Our target is a bacterial DUF2237 domain-containing protein, with this sequence: MEMDESINVFGEALVGCGGDPVTGFFRDNKCNTSPQDVGSHTICIEASQQFLEFSRFKGNDLSTPRPEFNFDGIKPGDTWCLCAERWLEAYQGDRAPRVHLRKTHIKALEVVPIEILKKYALDLS

We start from this nanobody, numbered sequentially along its chain: QVQLQESGGGLVQPGGSLRLSCAASGFTFSDYAMSWVRQAPGEGREWVSDITAYSGRTYYADSVKGRFTIARDNVKNTLYLLMDSLKSDDTAVYYCARIQLNDVTGTPEYYWGQGTQVTVSS

Here is the predicted structure of the unmutated complex.
Amino acid sequence: MEMDESINVFGEALVGCGGDPVTGFFRDNKCNTSPQDVGSHTICIEASQQFLEFSRFKGNDLSTPRPEFNFDGIKPGDTWCLCAERWLEAYQGDRAPRVHLRKTHIKALEVVPIEILKKYALDLS
Amino acid sequence: QVQLQESGGGLVQPGGSLRLSCAASGFTFSDYAMSWVRQAPGEGREWVSDITAYSGRTYYADSVKGRFTIARDNVKNTLYLLMDSLKSDDTAVYYCARIQLNDVTGTPEYYWGQGTQVTVSS
Repeated sequence: MEMDESINVFGEALVGCGGDPVTGFFRDNKCNTSPQDVGSHTICIEASQQFLEFSRFKGNDLSTPRPEFNFDGIKPGDTWCLCAERWLEAYQGDRAPRVHLRKTHIKALEVVPIEILKKYALDLS
Repeated sequence: QVQLQESGGGLVQPGGSLRLSCAASGFTFSDYAMSWVRQAPGEGREWVSDITAYSGRTYYADSVKGRFTIARDNVKNTLYLLMDSLKSDDTAVYYCARIQLNDVTGTPEYYWGQGTQVTVSS
């Protein structure tokens, strides 16, 4: 499986997104991606309670532990490499979580325009 | 209660055209990415095309690029596959599928329709 170049939305080296719980399509705590990453796990979010409730309602439950996938659940304040389409879903439902742009892969821009992501950025200035 | 019902298949000559439809019910159609997958006799399932739920992006297998067009109508809850320049190699049962993205598993979840037969023969 060939990983796409590890570059953030600014064209700089991609910064790591998390540590606990472990995240990323490759489970390496970076929002790296590849052509085989159908969900495009490219947007590094900081989860909010409101987003987690919305995500559960939409069938992407991030709160409930799933030990069979080594997943302990996400709490508000935790970081996660979210499917880009799931971020866009949340945005359209007025429930999108804040994002770390330097930790977000440039491939996310194929799904969500940078100007929209900037409105939710934690790491501008 | 999730239902996907394909239609529009049939017999067509090489070089001909068909439009497949997939009527969806029992779920909020606009919230899901959708797919077309085909299966020729004695073969495994072959991915044909995807369309996303929110960004509207489309993807095609190399074998159909430039000949097939995927489209969706979120008002009518219907997925389409417009097939042009049909070849004998396109003969297959065509299935639509609902795709649910799951961040925890990293693997999309699929719900399959019943299929519609497309036969390209002179």

Every structure and effect here comes from computation rather than experiment.

Trial 1 changes the binder's CDR2: tyrosine 54 to phenylalanine, serine 55 to threonine and arginine 57 to serine. As a result, predicted affinity falls sharply. In the starting design, Tyr54 and Ser55 hydrogen-bond to the target's Glu89 and Glu85, and Arg57 forms a salt bridge with its Glu110. The variant cannot be placed reliably. Removing a hydroxyl and a positive charge plausibly suits these acidic helices poorly, and the starting design remains our incumbent, the best so far.

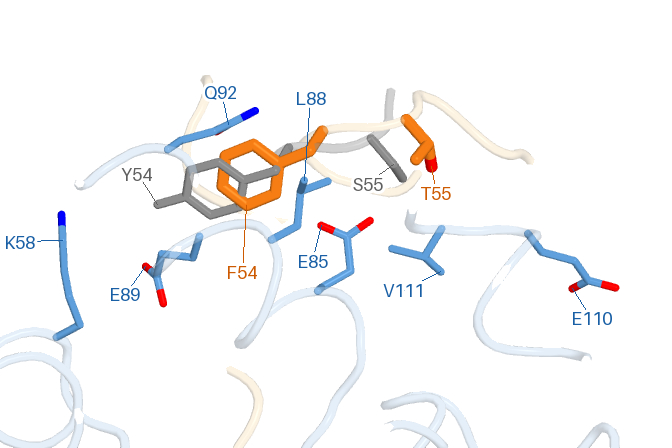
Tyrosine 54 to phenylalanine and serine 55 to threonine, with old side chains gray, new ones orange, and target residues including Glu85 and Glu89 blue. Each close-up shows one of several predicted models, with close polar atoms joined by dashes; some don't hold up in repeat predictions, and the text doesn't count them.

Trial 2 moves to CDR3: threonine 105 to leucine, glycine 106 to proline and proline 108 to alanine. The binder bearing these is predicted to perform like the incumbent. Leu105 rests against the target's Phe69, as threonine does, and Pro106 joins it, while Ala108 gives up proline's contact with target Val38. Gain and loss may cancel, and we keep the incumbent.

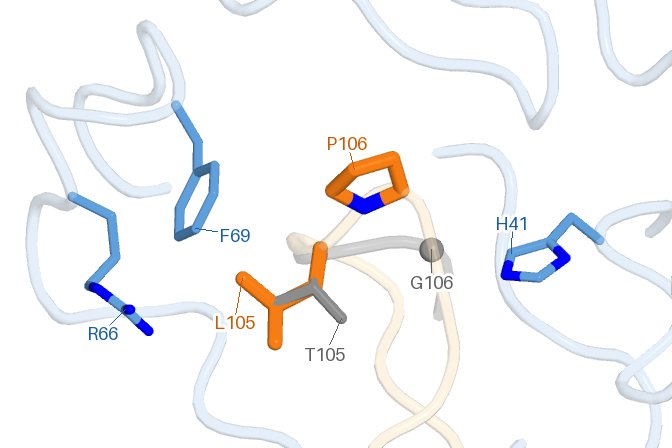
Threonine 105 to leucine and glycine 106 to proline, beside target His41, Arg66 and Phe69.

In trial 3, tyrosine 54 to arginine, valine 104 to isoleucine and glycine 106 to aspartate together reduce predicted binding. Arg54 forms a salt bridge with target Glu89, but also sits near the positive charge of target Lys58. Ile104 adds contact with target Leu62, Asp106 finds no steady partner, and Pro108 leaves target Val38. Repulsion and lost packing may outweigh the gains.

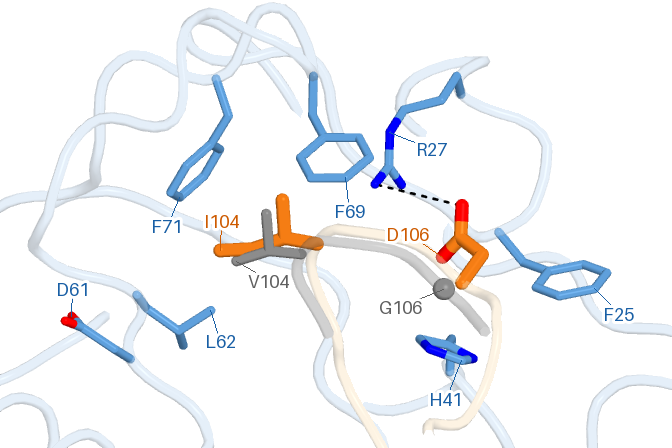
Valine 104 to isoleucine and glycine 106 to aspartate, with target Leu62, Phe69 and Phe71.

Trial 4 is aspartate 103 to tryptophan, in CDR3. Engineered into the incumbent, this mutation greatly loosens modelled binding. Asp103 hydrogen-bonds to the target's Asn60, Trp80 and the backbone of Cys83, and fits against its Leu82. With tryptophan, no dependable binding arrangement emerges. A large indole probably cannot fit where that small carboxylate sits, nor accept its hydrogen bonds.

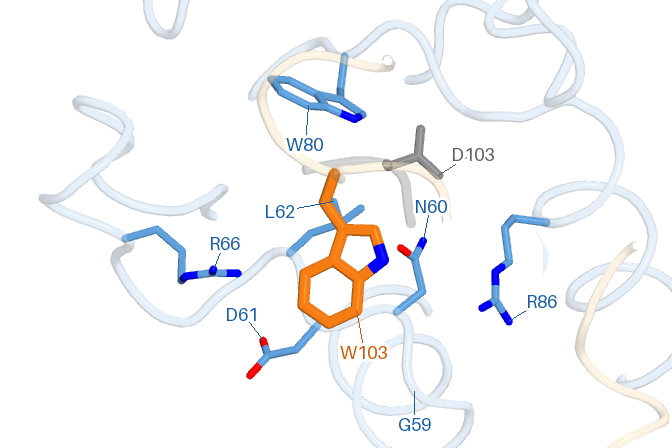
Aspartate 103 to tryptophan, among target Asn60, Leu62 and Trp80.

Trial 5 combines aspartate 31 to asparagine, leucine 101 to asparagine and threonine 105 to methionine. As a result, computed affinity drops steeply, and the binder's position becomes uncertain. In CDR1, we have removed the charge that pairs with target Lys58. In CDR3, a polar amide replaces the leucine lying against target Gly39 and Glu85. Either could hurt, as could the longer side chain at 105.

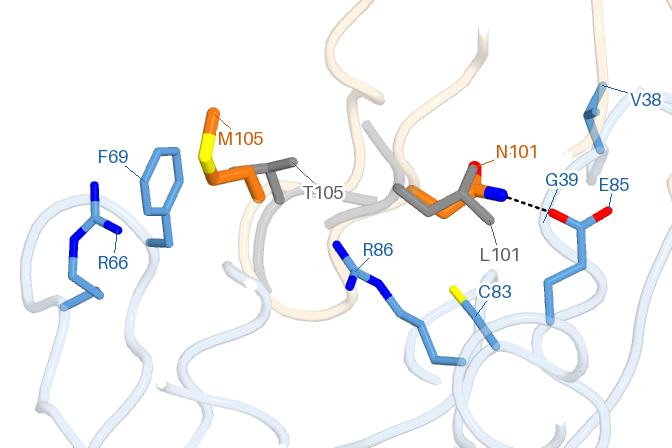
Leucine 101 to asparagine and threonine 105 to methionine, with target Gly39, Phe69 and Glu85.

Trial 6 brings aspartate 50 to tryptophan, arginine 57 to asparagine and leucine 101 to isoleucine. This binder is predicted to outperform the incumbent. In CDR2, Asp50 has no stable partner, whereas Trp50 reaches the target's Val38. Ile101 trades contact with target Glu85 for Val38 and Cys83, keeping its backbone hydrogen bond to target Arg86. Asn57 loses the salt bridge to target Glu110 but still bonds to its backbone. Better nonpolar packing is a likely explanation, and all three mutations carry forward.

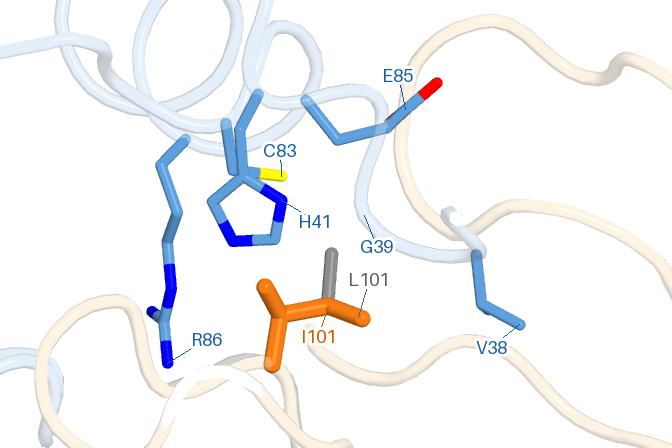
Leucine 101 to isoleucine, near target Val38, Gly39 and Cys83.

In trial 7, threonine 105 to valine boosts predicted binding. Both side chains touch the target's Phe69 and have nearly the same shape, but valine has a methyl in place of the hydroxyl, which probably suits an aromatic neighbour better. Nearby, the binder's Asp103 gains contact with target Leu62 and loses a backbone hydrogen bond to target Arg27. We keep Val105.

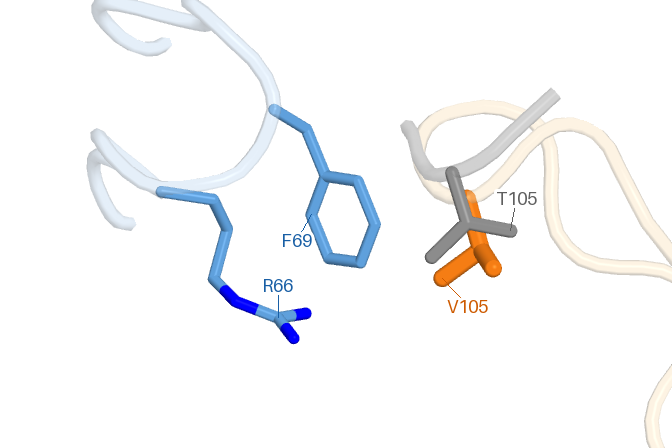
Threonine 105 to valine, beside target Arg66 and Phe69.

Trial 8 is aspartate 31 to isoleucine, asparagine 102 to arginine and glycine 106 to asparagine. Built into the incumbent, these mutations loosen modelled binding considerably. Asn106 gains packing and a hydrogen bond with target Phe25, while Arg102 only grazes the surface. However, Ile31 cannot form the salt bridge to target Lys58, and Pro108 comes away from target Val38. Those losses may dominate.

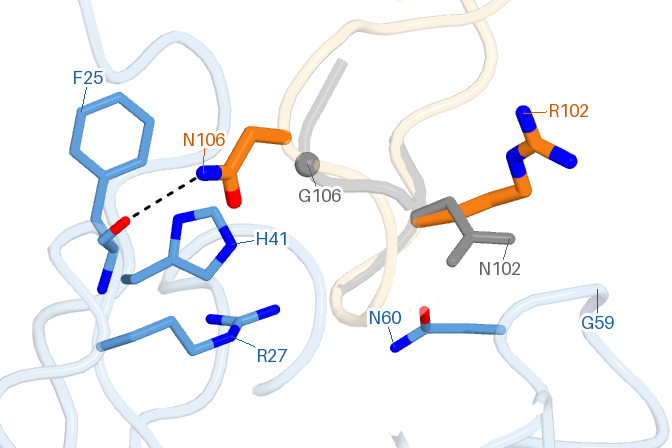
Asparagine 102 to arginine and glycine 106 to asparagine, with target Phe25, Gly59 and Asn60.

Trial 9 stays within CDR3: asparagine 102 to glutamine, glycine 106 to proline and tyrosine 110 to arginine. As a result, predicted affinity increases. Gln102 hardly meets the target, and neither residue at 110 holds a contact. Pro106 leans on target Phe69, as in trial 2, but this time Pro108 is retained. The new proline may also stiffen the loop, though we cannot credit it alone. All three join the incumbent.

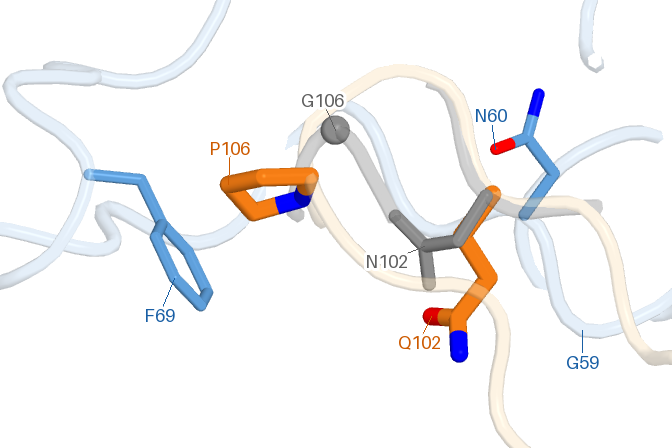
Asparagine 102 to glutamine and glycine 106 to proline, near target Gly59, Asn60 and Phe69.

In trial 10, the binder bearing glutamine 100 to arginine is expected to perform like the incumbent. Either side chain at this CDR3 position merely brushes the target's Gly59 and Arg86, so the added charge apparently has little to act on. Gln100 stays.

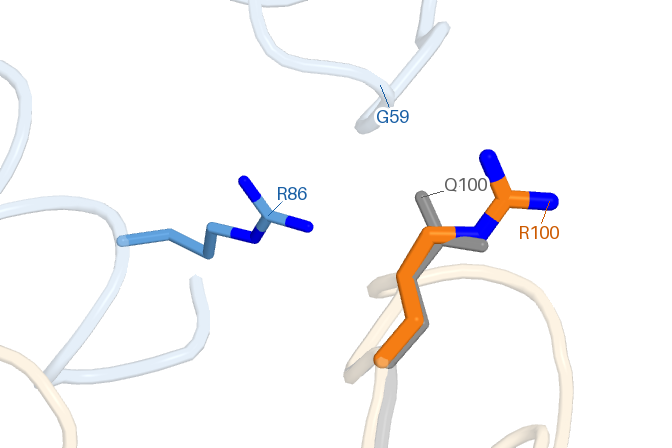
Glutamine 100 to arginine, beside target Gly59 and Arg86.

In trial 11, serine 55 to glycine strongly reduces predicted binding. Serine hydrogen-bonds to the target's Glu85 through both backbone and side chain, and touches its Val111. Glycine loses all of this, and a new backbone bond from the binder's Ala53 to that glutamate does not compensate. This mutation comes alone, so we can infer that serine's particular fit matters.

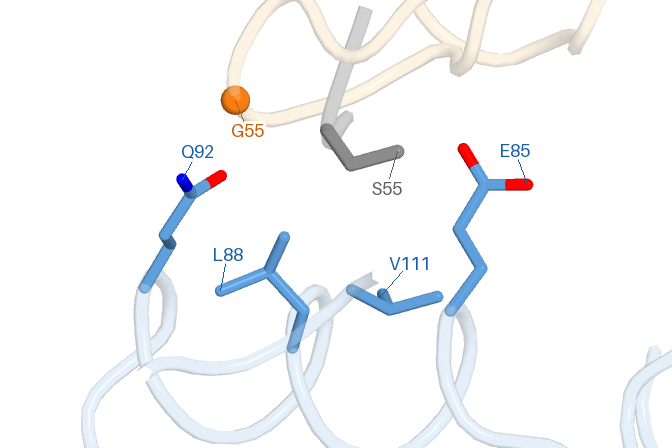
Serine 55 to glycine, with target Glu85, Leu88, Gln92 and Val111.

Trial 12 takes aspartate 31 to proline, tyrosine 54 to glutamate and aspartate 103 to glycine. Introduced into the incumbent, they severely loosen computed binding, leaving no trustworthy model of the complex. We can reason only from the old contacts: the salt bridge to target Lys58 is no longer possible, Glu54 would face the like charge of target Glu89, and Gly103 has no side chain to offer target Asn60 and Trp80.

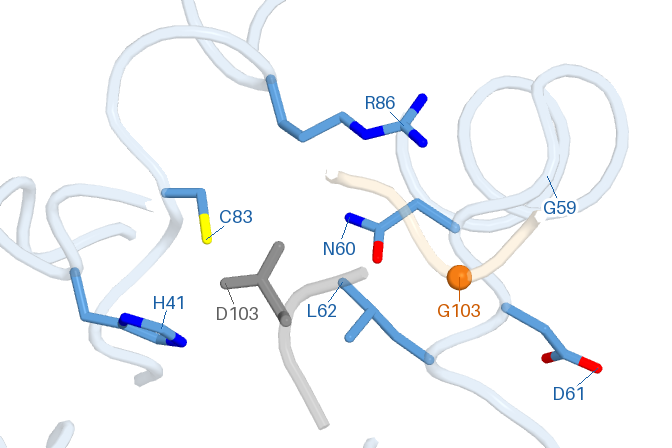
Aspartate 103 to glycine, overlaid on the incumbent's pose, with target His41, Asn60 and Cys83.

Trial 13 changes threonine 52 to serine, aspartate 103 to proline and valine 104 to leucine. As a result, predicted affinity is far lower, and the binder finds no convincing placement. Proline lacks both the carboxylate and the backbone NH of Asp103, making it a natural suspect. But Ser52 also drops a methyl beside target Glu85, and Leu104 adds bulk where valine meets target Phe71 and Trp80.

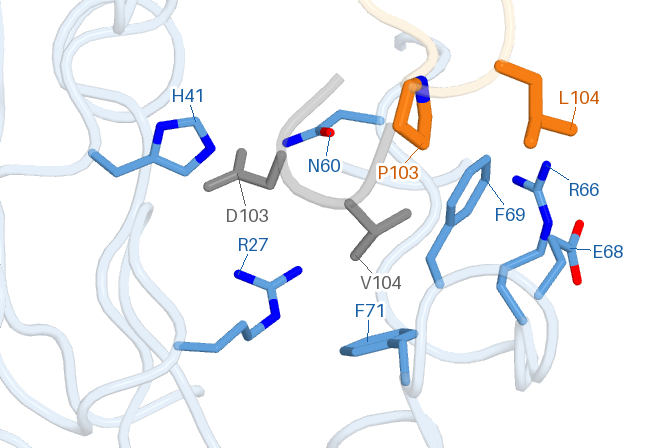
Aspartate 103 to proline and valine 104 to leucine, overlaid on the incumbent's pose, with target Asn60, Phe69 and Phe71.

In trial 14, the binder bearing proline 108 to glycine is predicted to underperform the incumbent. Contact with the target's Val38 disappears, as does the hydrogen bond from the binder's Thr52 to target Glu85. Proline's ring probably supplies useful packing, which fits the idea that its loss offsets a gain in trial 2.

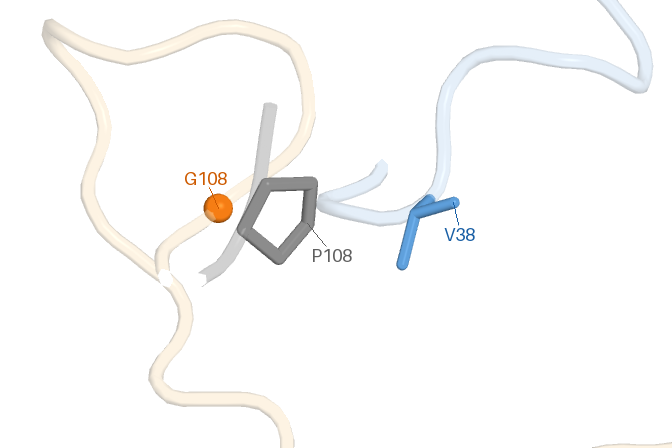
Proline 108 to glycine, beside target Val38.

In trial 15, tyrosine 54 to isoleucine, asparagine 57 to arginine and isoleucine 101 to phenylalanine greatly reduce modelled binding. Ile54 still lies along the target's helix but loses the hydrogen bond to its Glu89. Arg57 contacts target Glu110 and Val111 without recovering the salt bridge, and Ser55 loses touch with that valine. Phe101 meets target Val38 rather than Cys83. The missing hydroxyl and the bulky ring could both contribute.

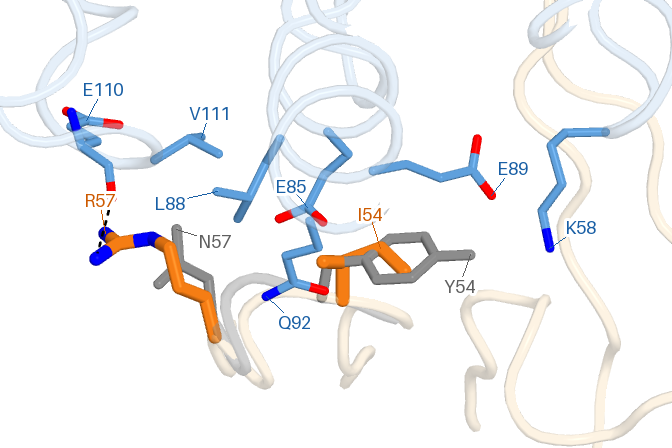
Tyrosine 54 to isoleucine and asparagine 57 to arginine, with target Glu89, Glu110 and Val111.

Trial 16 is tyrosine 54 to tryptophan, serine 55 to alanine and asparagine 57 to glutamine. Engineered into the incumbent, these loosen predicted binding by a wide margin. All three new side chains touch the target, but their predecessors' side-chain hydrogen bonds to its Glu89, Glu85 and Glu110 backbone are gone. The binder's Thr52 also loses its bond to target Glu85. Packing alone seems insufficient on this acidic surface.

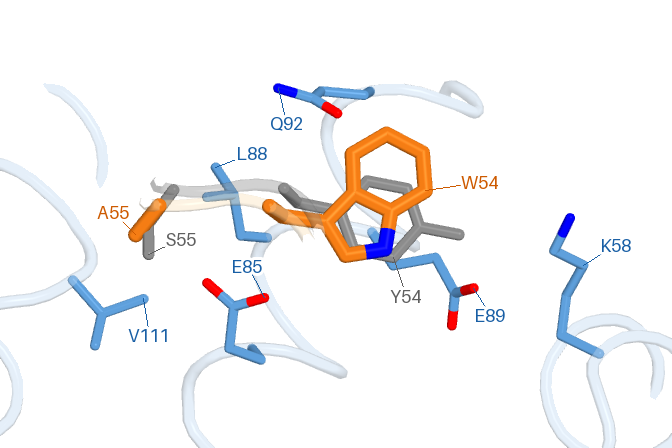
Tyrosine 54 to tryptophan and serine 55 to alanine, near target Glu85, Leu88 and Glu89.

Trial 17 combines alanine 53 to serine, glutamine 102 to glycine and valine 105 to glycine. As a result, expected affinity decreases sharply. Positions 53 and 102 stay marginal, while Gly105 scarcely reaches target Phe69. The binder's Ile101 shifts from target Gly39 to Glu85, and Pro108 leaves target Val38. The glycines may both cost packing and make CDR3 too flexible, and the incumbent stands.

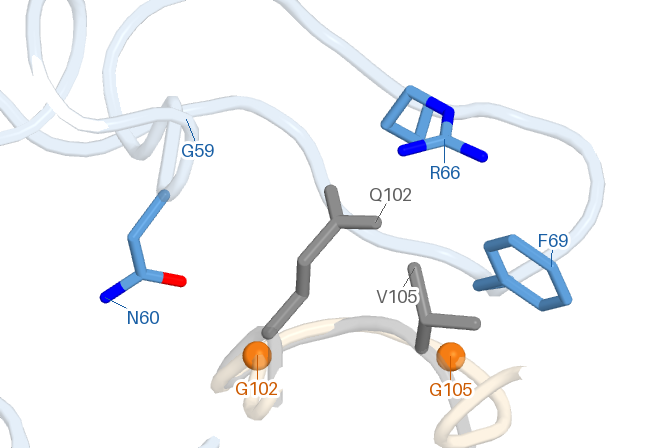
Glutamine 102 to glycine and valine 105 to glycine, with target Gly59, Asn60 and Phe69.

The best design overall is therefore the one from trial 9, predicted to bind far better than the start, with a confidently modelled interface. It carries Trp50, Asn57, Ile101, Gln102, Val105, Pro106 and Arg110, and reads: QVQLQESGGGLVQPGGSLRLSCAASGFTFSDYAMSWVRQAPGEGREWVSWITAYSGNTYYADSVKGRFTIARDNVKNTLYLLMDSLKSDDTAVYYCARIQIQDVVPTPERYWGQGTQVTVSS

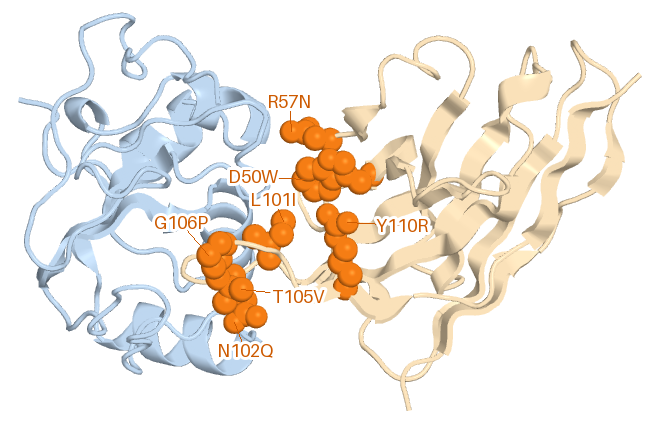
The final complex, with the target pale blue, the binder pale orange and side chains that differ from the start as orange spheres.

So what does this target want? Against its acidic helices, the predictions favor hydrogen-bond donors in CDR2: Thr52 and especially Ser55 for target Glu85, Tyr54 for target Glu89, and Asn57 for the backbone of target Glu110. Asp31 appears worth keeping opposite target Lys58, although it is never changed alone.

Against the target's loops and strand, they favor a small, polar Asp103 bonded to target Asn60, Trp80 and Cys83, with compact nonpolar neighbours in Ile101 and Val104. Val105 and Pro106 cover target Phe69, while Trp50 and Pro108 cover target Val38. The predictions argue against bulk or a missing carboxylate at binder position 103, against glycine at 55 or 108, and against trading CDR2's side-chain hydrogen bonds for packing alone.